# Side-chain changes in a minibinder against a Thermoprotei 4Fe-4S protein

The target was a 4Fe-4S dicluster domain-containing protein from Thermoprotei, and the sequence used may represent a single domain of it. The site was formed mainly by helices and loops, and combined nonpolar side chains with accessible backbone groups. All structures and effects on binding described here were computed and have not been tested experimentally.

Target sequence: MQVQLFNSKLEVKIDNEKCDKCLICVKLCPTKAIYLKKDELEVNQDLCINCYGCVVVCPRKAIAIKRIDSVLGYCTLTI

Starting binder, 85 residues: SELADLYFDSRDTNKDLADVVDDKPEKVDKDMKDEITDTVAEIATAMAEAVEAAKNGDVDKADKAKKKLKKTIKKANKLIDEIAS

Here is the predicted structure of the unmutated complex.
């Protein structure tokens, strides 16, 4: 019968304009999903376990975890 | 399973810790920042160990991860309560 689909994926976003390159998040990450490449922090989303550790420790609050939901408006309304 | 429950509880605890730090930054001095960083790192590491234990079906590693998660969640909740008070 009715199927409610929240196709929610979590994505780590780094605001490199706020980031001061202190690298605390890189050192903390247990899967090394966050790394420095060409003077910018990048995230390998496949390695990330969404532990929120990097969000907690960033002194510039440059890291957020956002829900990616490409079908949220469509699936929610049709079901 | 208890391991999955502790894993998600740990994730939620770190999210709650992030929220209180953002909401009351004046309650967080340098010594508390250091304690928060250490506690969060312990939780993150134990969560990663839990994922590996589950992937490999490693019961001993899973038991160790559960014990670590329980201990570190208690530490994180004490920090959350202190900041929120």
């Amino acid at each position: 019968m009715q199927v409610q689909l929240f196709n929610s994926k979590l994505e780590v976003k780094i605001d490199n304009e706020k980031c001061d390159k202190c690298l605390i998040c890189v050192k903390l990450c247990p899967t090394k999903a966050i790394y420095l490449k060409k003077d910018e922090l990048e995230v390998n989303q496949d390695l990330c376990i969404n532990c929120y550790g990097c969000v907690v420790v960033c002194p510039r609050k440059a890291i957020a975890i956002k829900r990616i939901d490409s079908v949220l408006g469509y699936c929610t309304l049709t079901i | 399973s208890e391991l999955a429950d502790l894993y998600f509880d740990s994730r939620d605890t770190n999210k709650d810790l992030a929220d209180v730090v953002d909401d009351k930054p004046e309650k967080v001095d340098k010594d508390m920042k250091d304690e928060i960083t250490d506690t969060v790192a312990e939780i993150a590491t134990a969560m990663a160990e839990a994922v590996e234990a589950a992937k490999n079906g490693d019961v001993d590693k899973a038991d160790k991860a559960k014990k670590k998660l329980k201990k570190t969640i208690k530490k994180a909740n004490k920090l959350i309560d202190e900041i929120a008070s």

The starting binder engaged the site with two helices. In helix 1, Tyr7 and Asn14 hydrogen-bonded to the backbone of target Ile49 and Cys51, respectively, and Asp22 formed a salt bridge with target Lys61. This helix also lay against target Tyr52 and Val56, while helix 2 covered target Leu28, Pro30, Cys51, Gly53, Val56 and Val57.

Each mutant was made from the baseline, the best design up to that point, and replaced it only if predicted to bind better.

## 1. Binder positions 15 and 22

Asparagine in place of Lys15, with tyrosine in place of Asp22, was predicted to match the baseline. Asn15 still rested on target Tyr52. Tyr22 gave up the salt bridge but hydrogen-bonded to the backbone of target Val55 and, through its own backbone, to target Lys61, touching both residues. Binder Val40 also reached target Leu28. The new contacts may have offset the lost charge pair, although the two changes could not be separated.

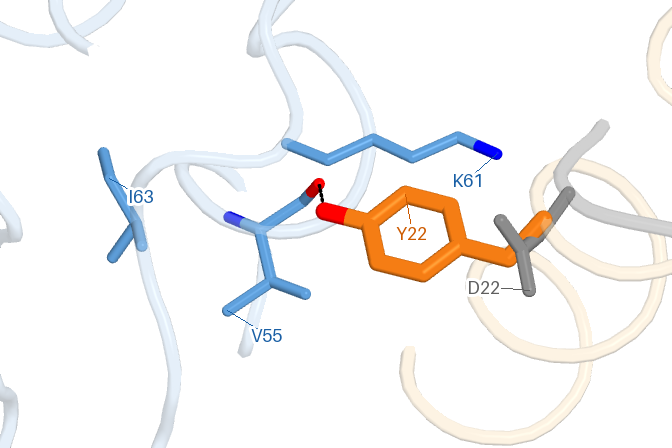
Tyrosine in place of binder Asp22 near target Val55, Lys61 and Ile63, with the old side chain gray, the new one orange and target residues blue. Only one of the repeated predictions is pictured each time, with dashes for its possible hydrogen bonds; the description keeps to bonds found in a majority of the models.

## 2. Binder positions 22 and 44

Next to the baseline, the mutant with alanine in place of Asp22 and leucine in place of Ala44 was predicted to bind far worse. It could not be placed reliably on the target. Alanine cannot form the salt bridge to target Lys61, and leucine may have been too large for the space Ala44 occupied against target Pro30 and Cys51. Either change could have contributed.

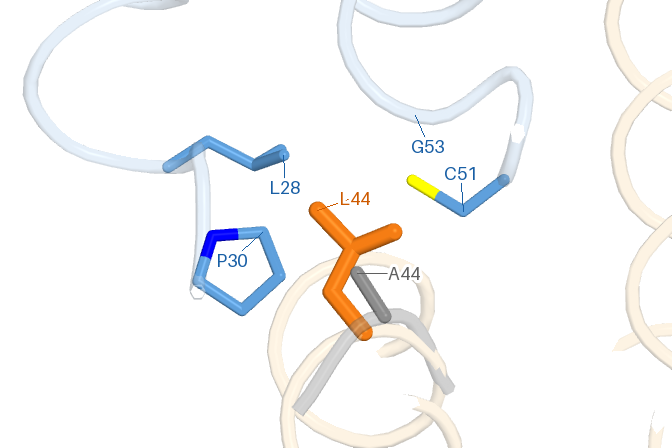
Leucine in place of binder Ala44, overlaid on the earlier design's pose, with target Leu28, Pro30, Cys51 and Gly53.

## 3. Binder positions 22 and 37

The sequence containing glutamine in place of both Asp22 and Thr37 bound with about the same predicted tightness. Gln22 touched target Lys61 without a salt bridge, Gln37 kept the contact with target Val57, and binder Ala18 gained one with target Val55. The charge pair thus seemed dispensable, at least in this combination.

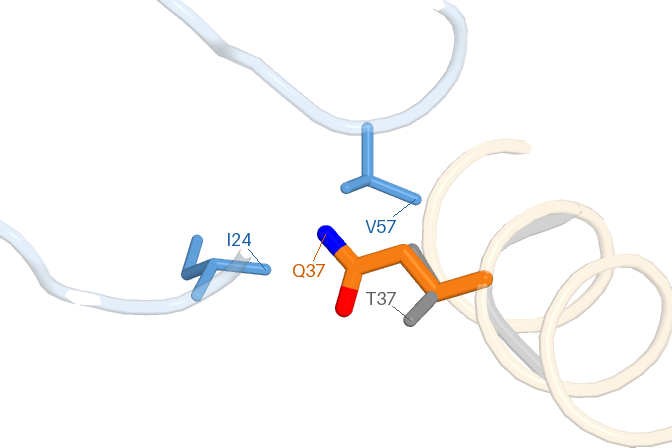
Glutamine in place of binder Thr37 near target Ile24 and Val57, with the old binder overlaid on the new pose.

## 4. Binder position 47

In this model, isoleucine in place of Met47 appeared to leave the binder worse at binding the target. Methionine had rested on target Cys51, whereas isoleucine met target Ile49 instead, and binder Ala44 also lost touch with Cys51. A flexible, unbranched chain probably fitted this spot better than one branched close to the backbone.

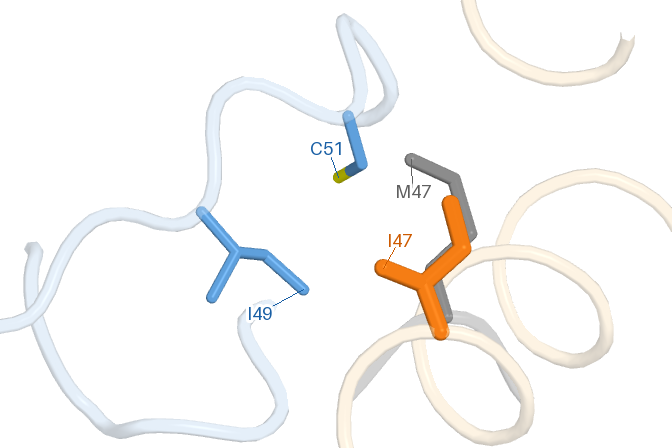
Isoleucine in place of binder Met47 near target Ile49 and Cys51, with the old binder overlaid on the new pose.

## 5. Binder position 48

Histidine in place of Ala48 was predicted to perform about as well as the baseline. The ring kept alanine's contact with target Pro30 and extended to target Thr31. The position evidently had room for a larger side chain, but the added contact brought no clear benefit.

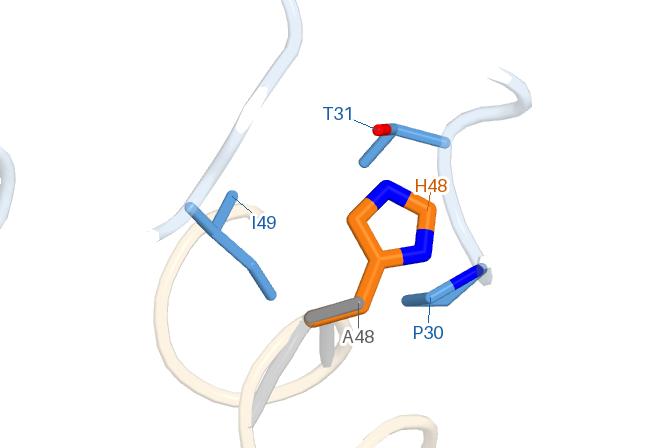
Histidine in place of binder Ala48 near target Pro30, Thr31 and Ile49, with the old binder overlaid on the new pose.

## 6. Binder position 22

Compared with the baseline, the mutant with histidine in place of Asp22 was predicted to bind better. The salt bridge gave way to a hydrogen bond with the backbone of target Val55 and another from the binder's backbone to target Lys61, against which His22 still lay. Binder Ala18 also met Val55.

Unlike a charged aspartate, histidine can donate a hydrogen bond to a backbone carbonyl, which may have helped. Tyrosine had made similar bonds in mutant 1 without a gain, so the smaller ring may have fitted better, or the accompanying change there may have masked a benefit. This mutant became the baseline.

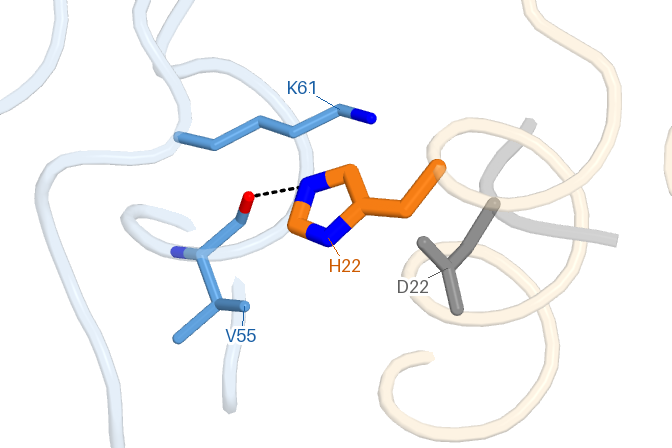
Histidine in place of binder Asp22, with target Val55 and Lys61.

## 7. Binder position 36

The sequence containing glutamine in place of Ile36 was predicted to bind more loosely. Isoleucine had only grazed target Val56, and glutamine made fuller contact, so the contacts alone did not explain the decline. A polar amide may have been a poor neighbor for valine, or isoleucine may have supported the binder's own fold.

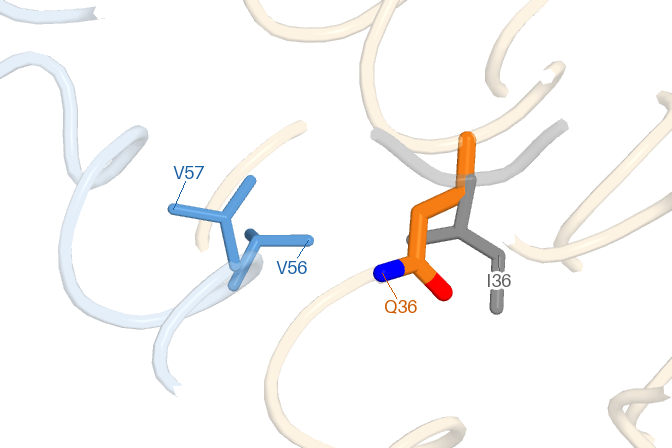
Glutamine in place of binder Ile36, with target Val56 and Val57.

## 8. Binder positions 44 and 57

In this model, leucine in place of both Ala44 and Gly57 appeared to leave the binder far worse at binding. No dependable bound arrangement emerged. Binder Gly57 lay in a loop without lasting target contact, where losing glycine's flexibility could have strained the fold. However, mutant 2 had also carried Leu44 and fared similarly, pointing to crowding against target Pro30 and Cys51. Leu44 was never tested alone.

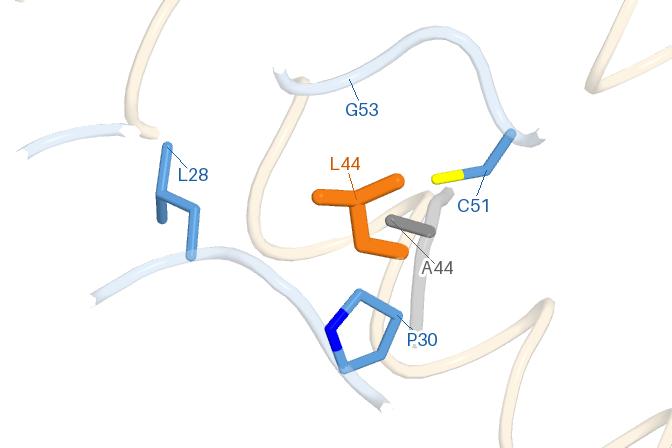
Leucine in place of binder Ala44, with target Leu28, Pro30, Cys51 and Gly53.

## 9. Binder positions 11 and 43

Glutamine in place of Arg11, with serine in place of Ile43, was predicted to outperform the baseline. Gln11 retained arginine's contact with target Tyr52 and added a hydrogen bond to the backbone of target Asn50, a role suited to an amide, which can both donate and accept. Neither residue at position 43 touched the target consistently. The new bond was a plausible explanation, but an indirect effect of serine could not be excluded. Both changes joined His22 in the baseline.

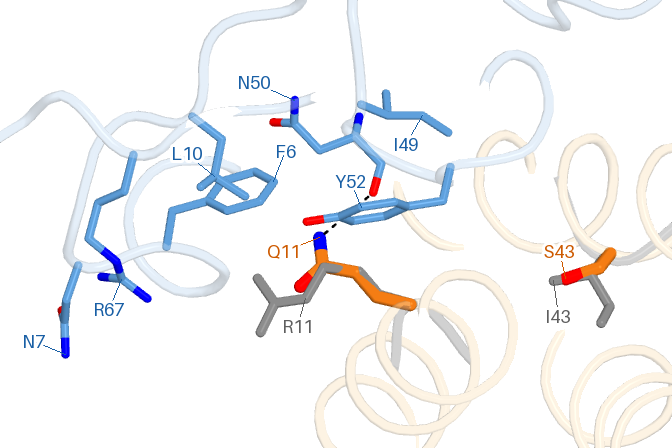
Glutamine in place of binder Arg11 and serine in place of binder Ile43, with target residues including Ile49, Asn50 and Tyr52.

## 10. Binder positions 33 and 65

Relative to the baseline, the mutant with phenylalanine in place of Lys33 and valine in place of Ala65 was predicted to bind about equally well. Lysine had only brushed target Pro59, whereas the phenyl ring settled against target Ile24 and Val57. Position 65, in helix 3, made no persistent target contact. The added nonpolar contact gave the pair no evident advantage.

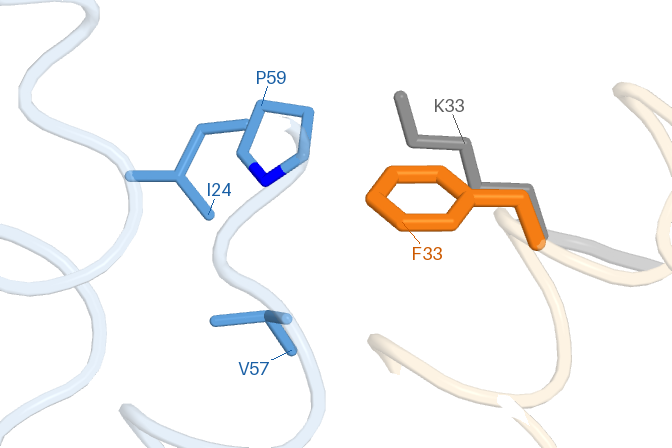
Phenylalanine in place of binder Lys33, with target Ile24, Val57 and Pro59.

## 11. Binder position 47

The sequence containing phenylalanine in place of Met47 was predicted to bind far more loosely. The ring kept the contact with target Cys51 and added target Ile49, but binder Ala41 lost target Leu28 and binder Ala44 lost Cys51. The rigid ring may have pushed helix 2 out of position. As with isoleucine, reaching Ile49 coincided with losing close contact elsewhere.

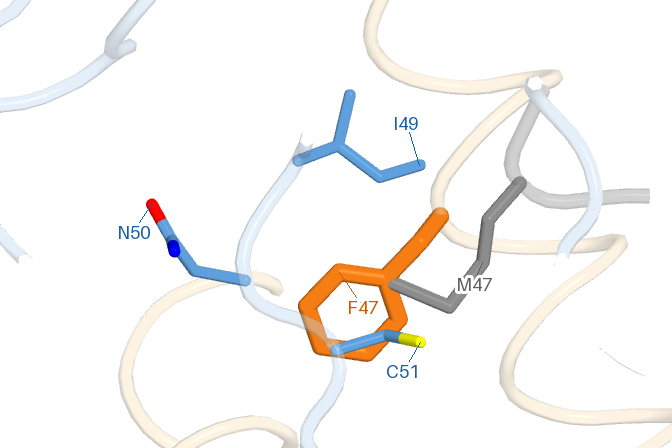
Phenylalanine in place of binder Met47, with target Ile49, Asn50 and Cys51.

## 12. Binder position 48

In this model, histidine in place of Ala48, now on the updated baseline, appeared to leave binding no better or worse. It again added target Thr31 to the existing Pro30 contact, as in mutant 5.

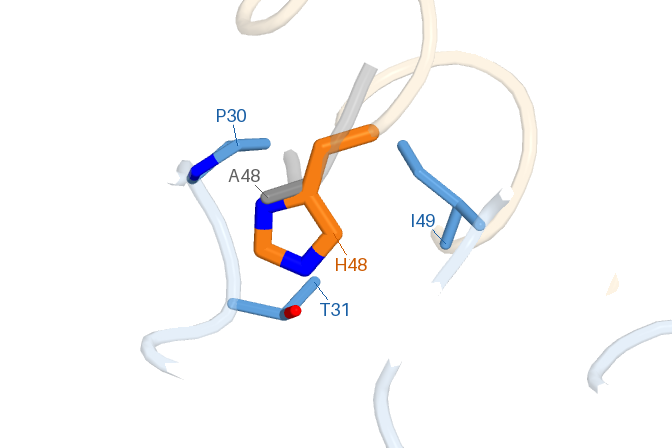
Histidine in place of binder Ala48, with target Pro30, Thr31 and Ile49.

## 13. Binder positions 15 and 37

Leucine in place of Lys15, with tryptophan in place of Thr37, was predicted to underperform the baseline. Leu15 stayed against target Tyr52. Threonine had touched only target Val57, while tryptophan also spread over target Ile24, Lys27 and Leu28. Contact with Leu28 passed from binder Ala41 to Val40, suggesting that the bulky ring shifted helix 2, though leucine could also have caused the decline.

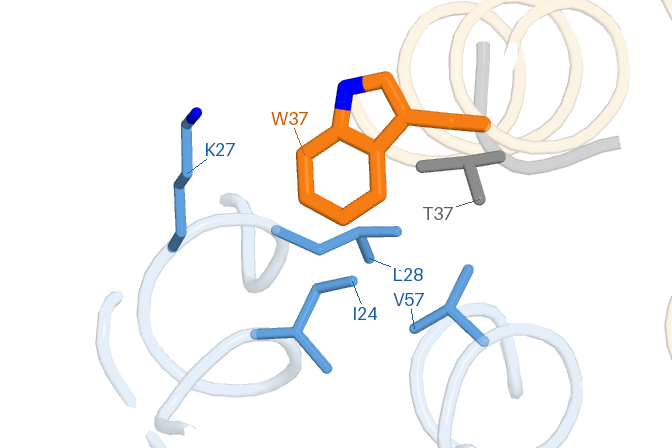
Tryptophan in place of binder Thr37, with target Ile24, Lys27, Leu28 and Val57.

## 14. Binder position 52

Next to the baseline, the mutant with leucine in place of Glu52 was predicted to bind about as well. Neither side chain at this helix 2 position engaged the target steadily, which probably explained why removing the charge mattered little.

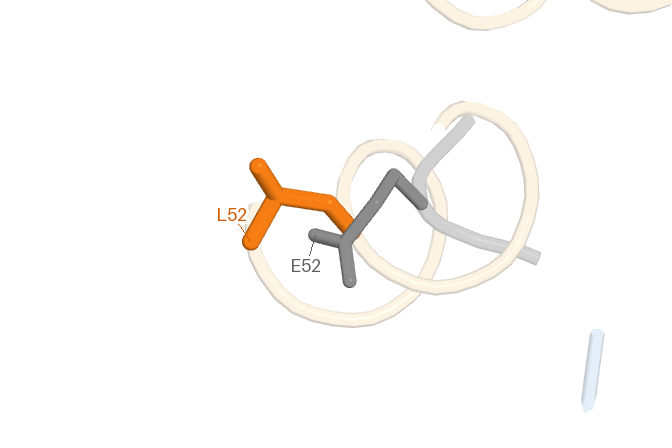
Leucine in place of binder Glu52, with no target residue near enough to be drawn.

## 15. Binder positions 48 and 77

The sequence containing histidine in place of Ala48 and aspartate in place of Asn77 bound with essentially unchanged predicted tightness. His48 once more touched target Pro30 and Thr31. Position 77, in helix 3, had no regular target contact before or after, and its new charge appeared to be tolerated.

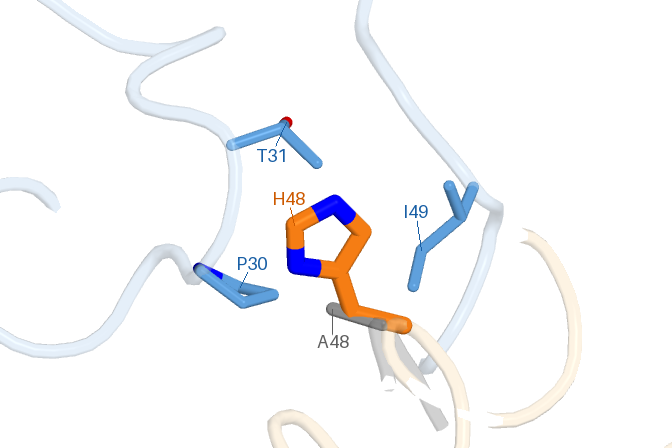
Histidine in place of binder Ala48, with target Pro30, Thr31 and Ile49.

## 16. Binder positions 8 and 15

In this model, tyrosine in place of Phe8, with leucine in place of Lys15, appeared to weaken binding. Phenylalanine had made no stable target contact, whereas tyrosine reached target Leu77. Leu15 remained on target Tyr52, so no lost contact accounted for the result. Both mutants carrying Leu15 fell behind and the one carrying Asn15 did not, hinting at a preference for a polar residue, though none isolated this position.

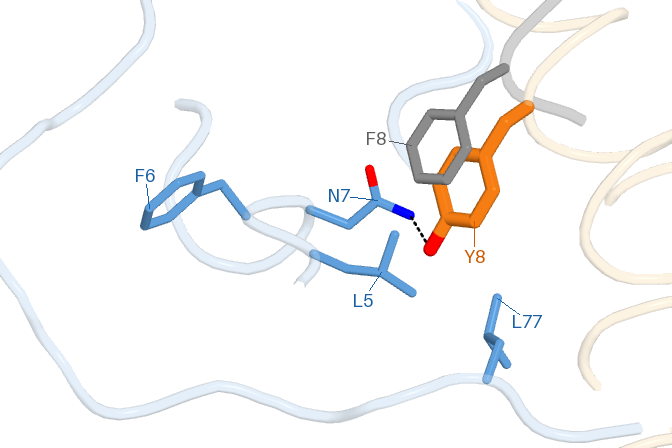
Tyrosine in place of binder Phe8, with target Leu5, Phe6, Asn7 and Leu77.

## 17. Binder position 65

Valine in place of Ala65 was predicted to match the baseline. Neither residue maintained contact with the target, and helix 3 seemed to accommodate the slightly larger side chain, consistent with mutant 10.

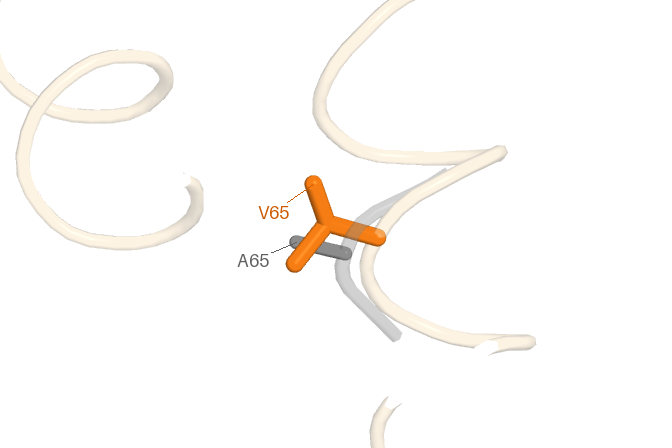
Valine in place of binder Ala65, with no target residue near enough to be drawn.

## The final design and what the target favored

Mutant 9 was the best design overall, carrying glutamine in place of Arg11, histidine in place of Asp22 and serine in place of Ile43. It was predicted to bind far better than the starting design, and its interface was modeled with confidence.

Final binder: SELADLYFDSQDTNKDLADVVHDKPEKVDKDMKDEITDTVAESATAMAEAVEAAKNGDVDKADKAKKKLKKTIKKANKLIDEIAS

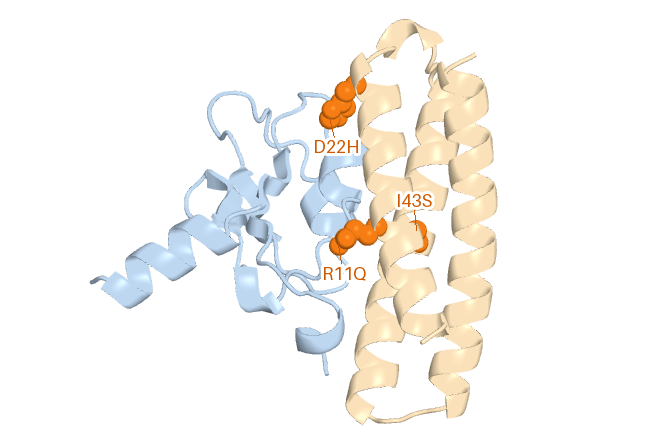
The final complex, with the target pale blue, the binder pale orange and side chains that differ from the start shown as orange spheres.

Along helix 1, the predictions favored side chains able to hydrogen-bond to the target's backbone: Tyr7 to target Ile49, Gln11 to Asn50, Asn14 to Cys51 and His22 to Val55. Histidine at position 22 was the only change shown to help on its own, while Gln11 was supported only together with Ser43. Binder Lys15 covered target Tyr52, and binder Leu17 and Ala18 supplied nonpolar contact around target Val56.

Along helix 2, the predictions favored keeping a close fit of mostly small side chains: Thr37 on target Val57, Val40 on Gly53 and Val56, Ala41 on Leu28, and Ala44 on Pro30 and Cys51. Flexible methionine was preferred at binder position 47, against target Cys51, while position 48, on target Pro30, accepted alanine or histidine.

The predictions argued against isoleucine or phenylalanine at binder position 47 and glutamine at 36. On the evidence of paired changes only, they also disfavored leucine at 44, most strongly, as well as leucine at 15 and tryptophan at 37. Extra contact from larger side chains was not in itself enough to improve predicted binding.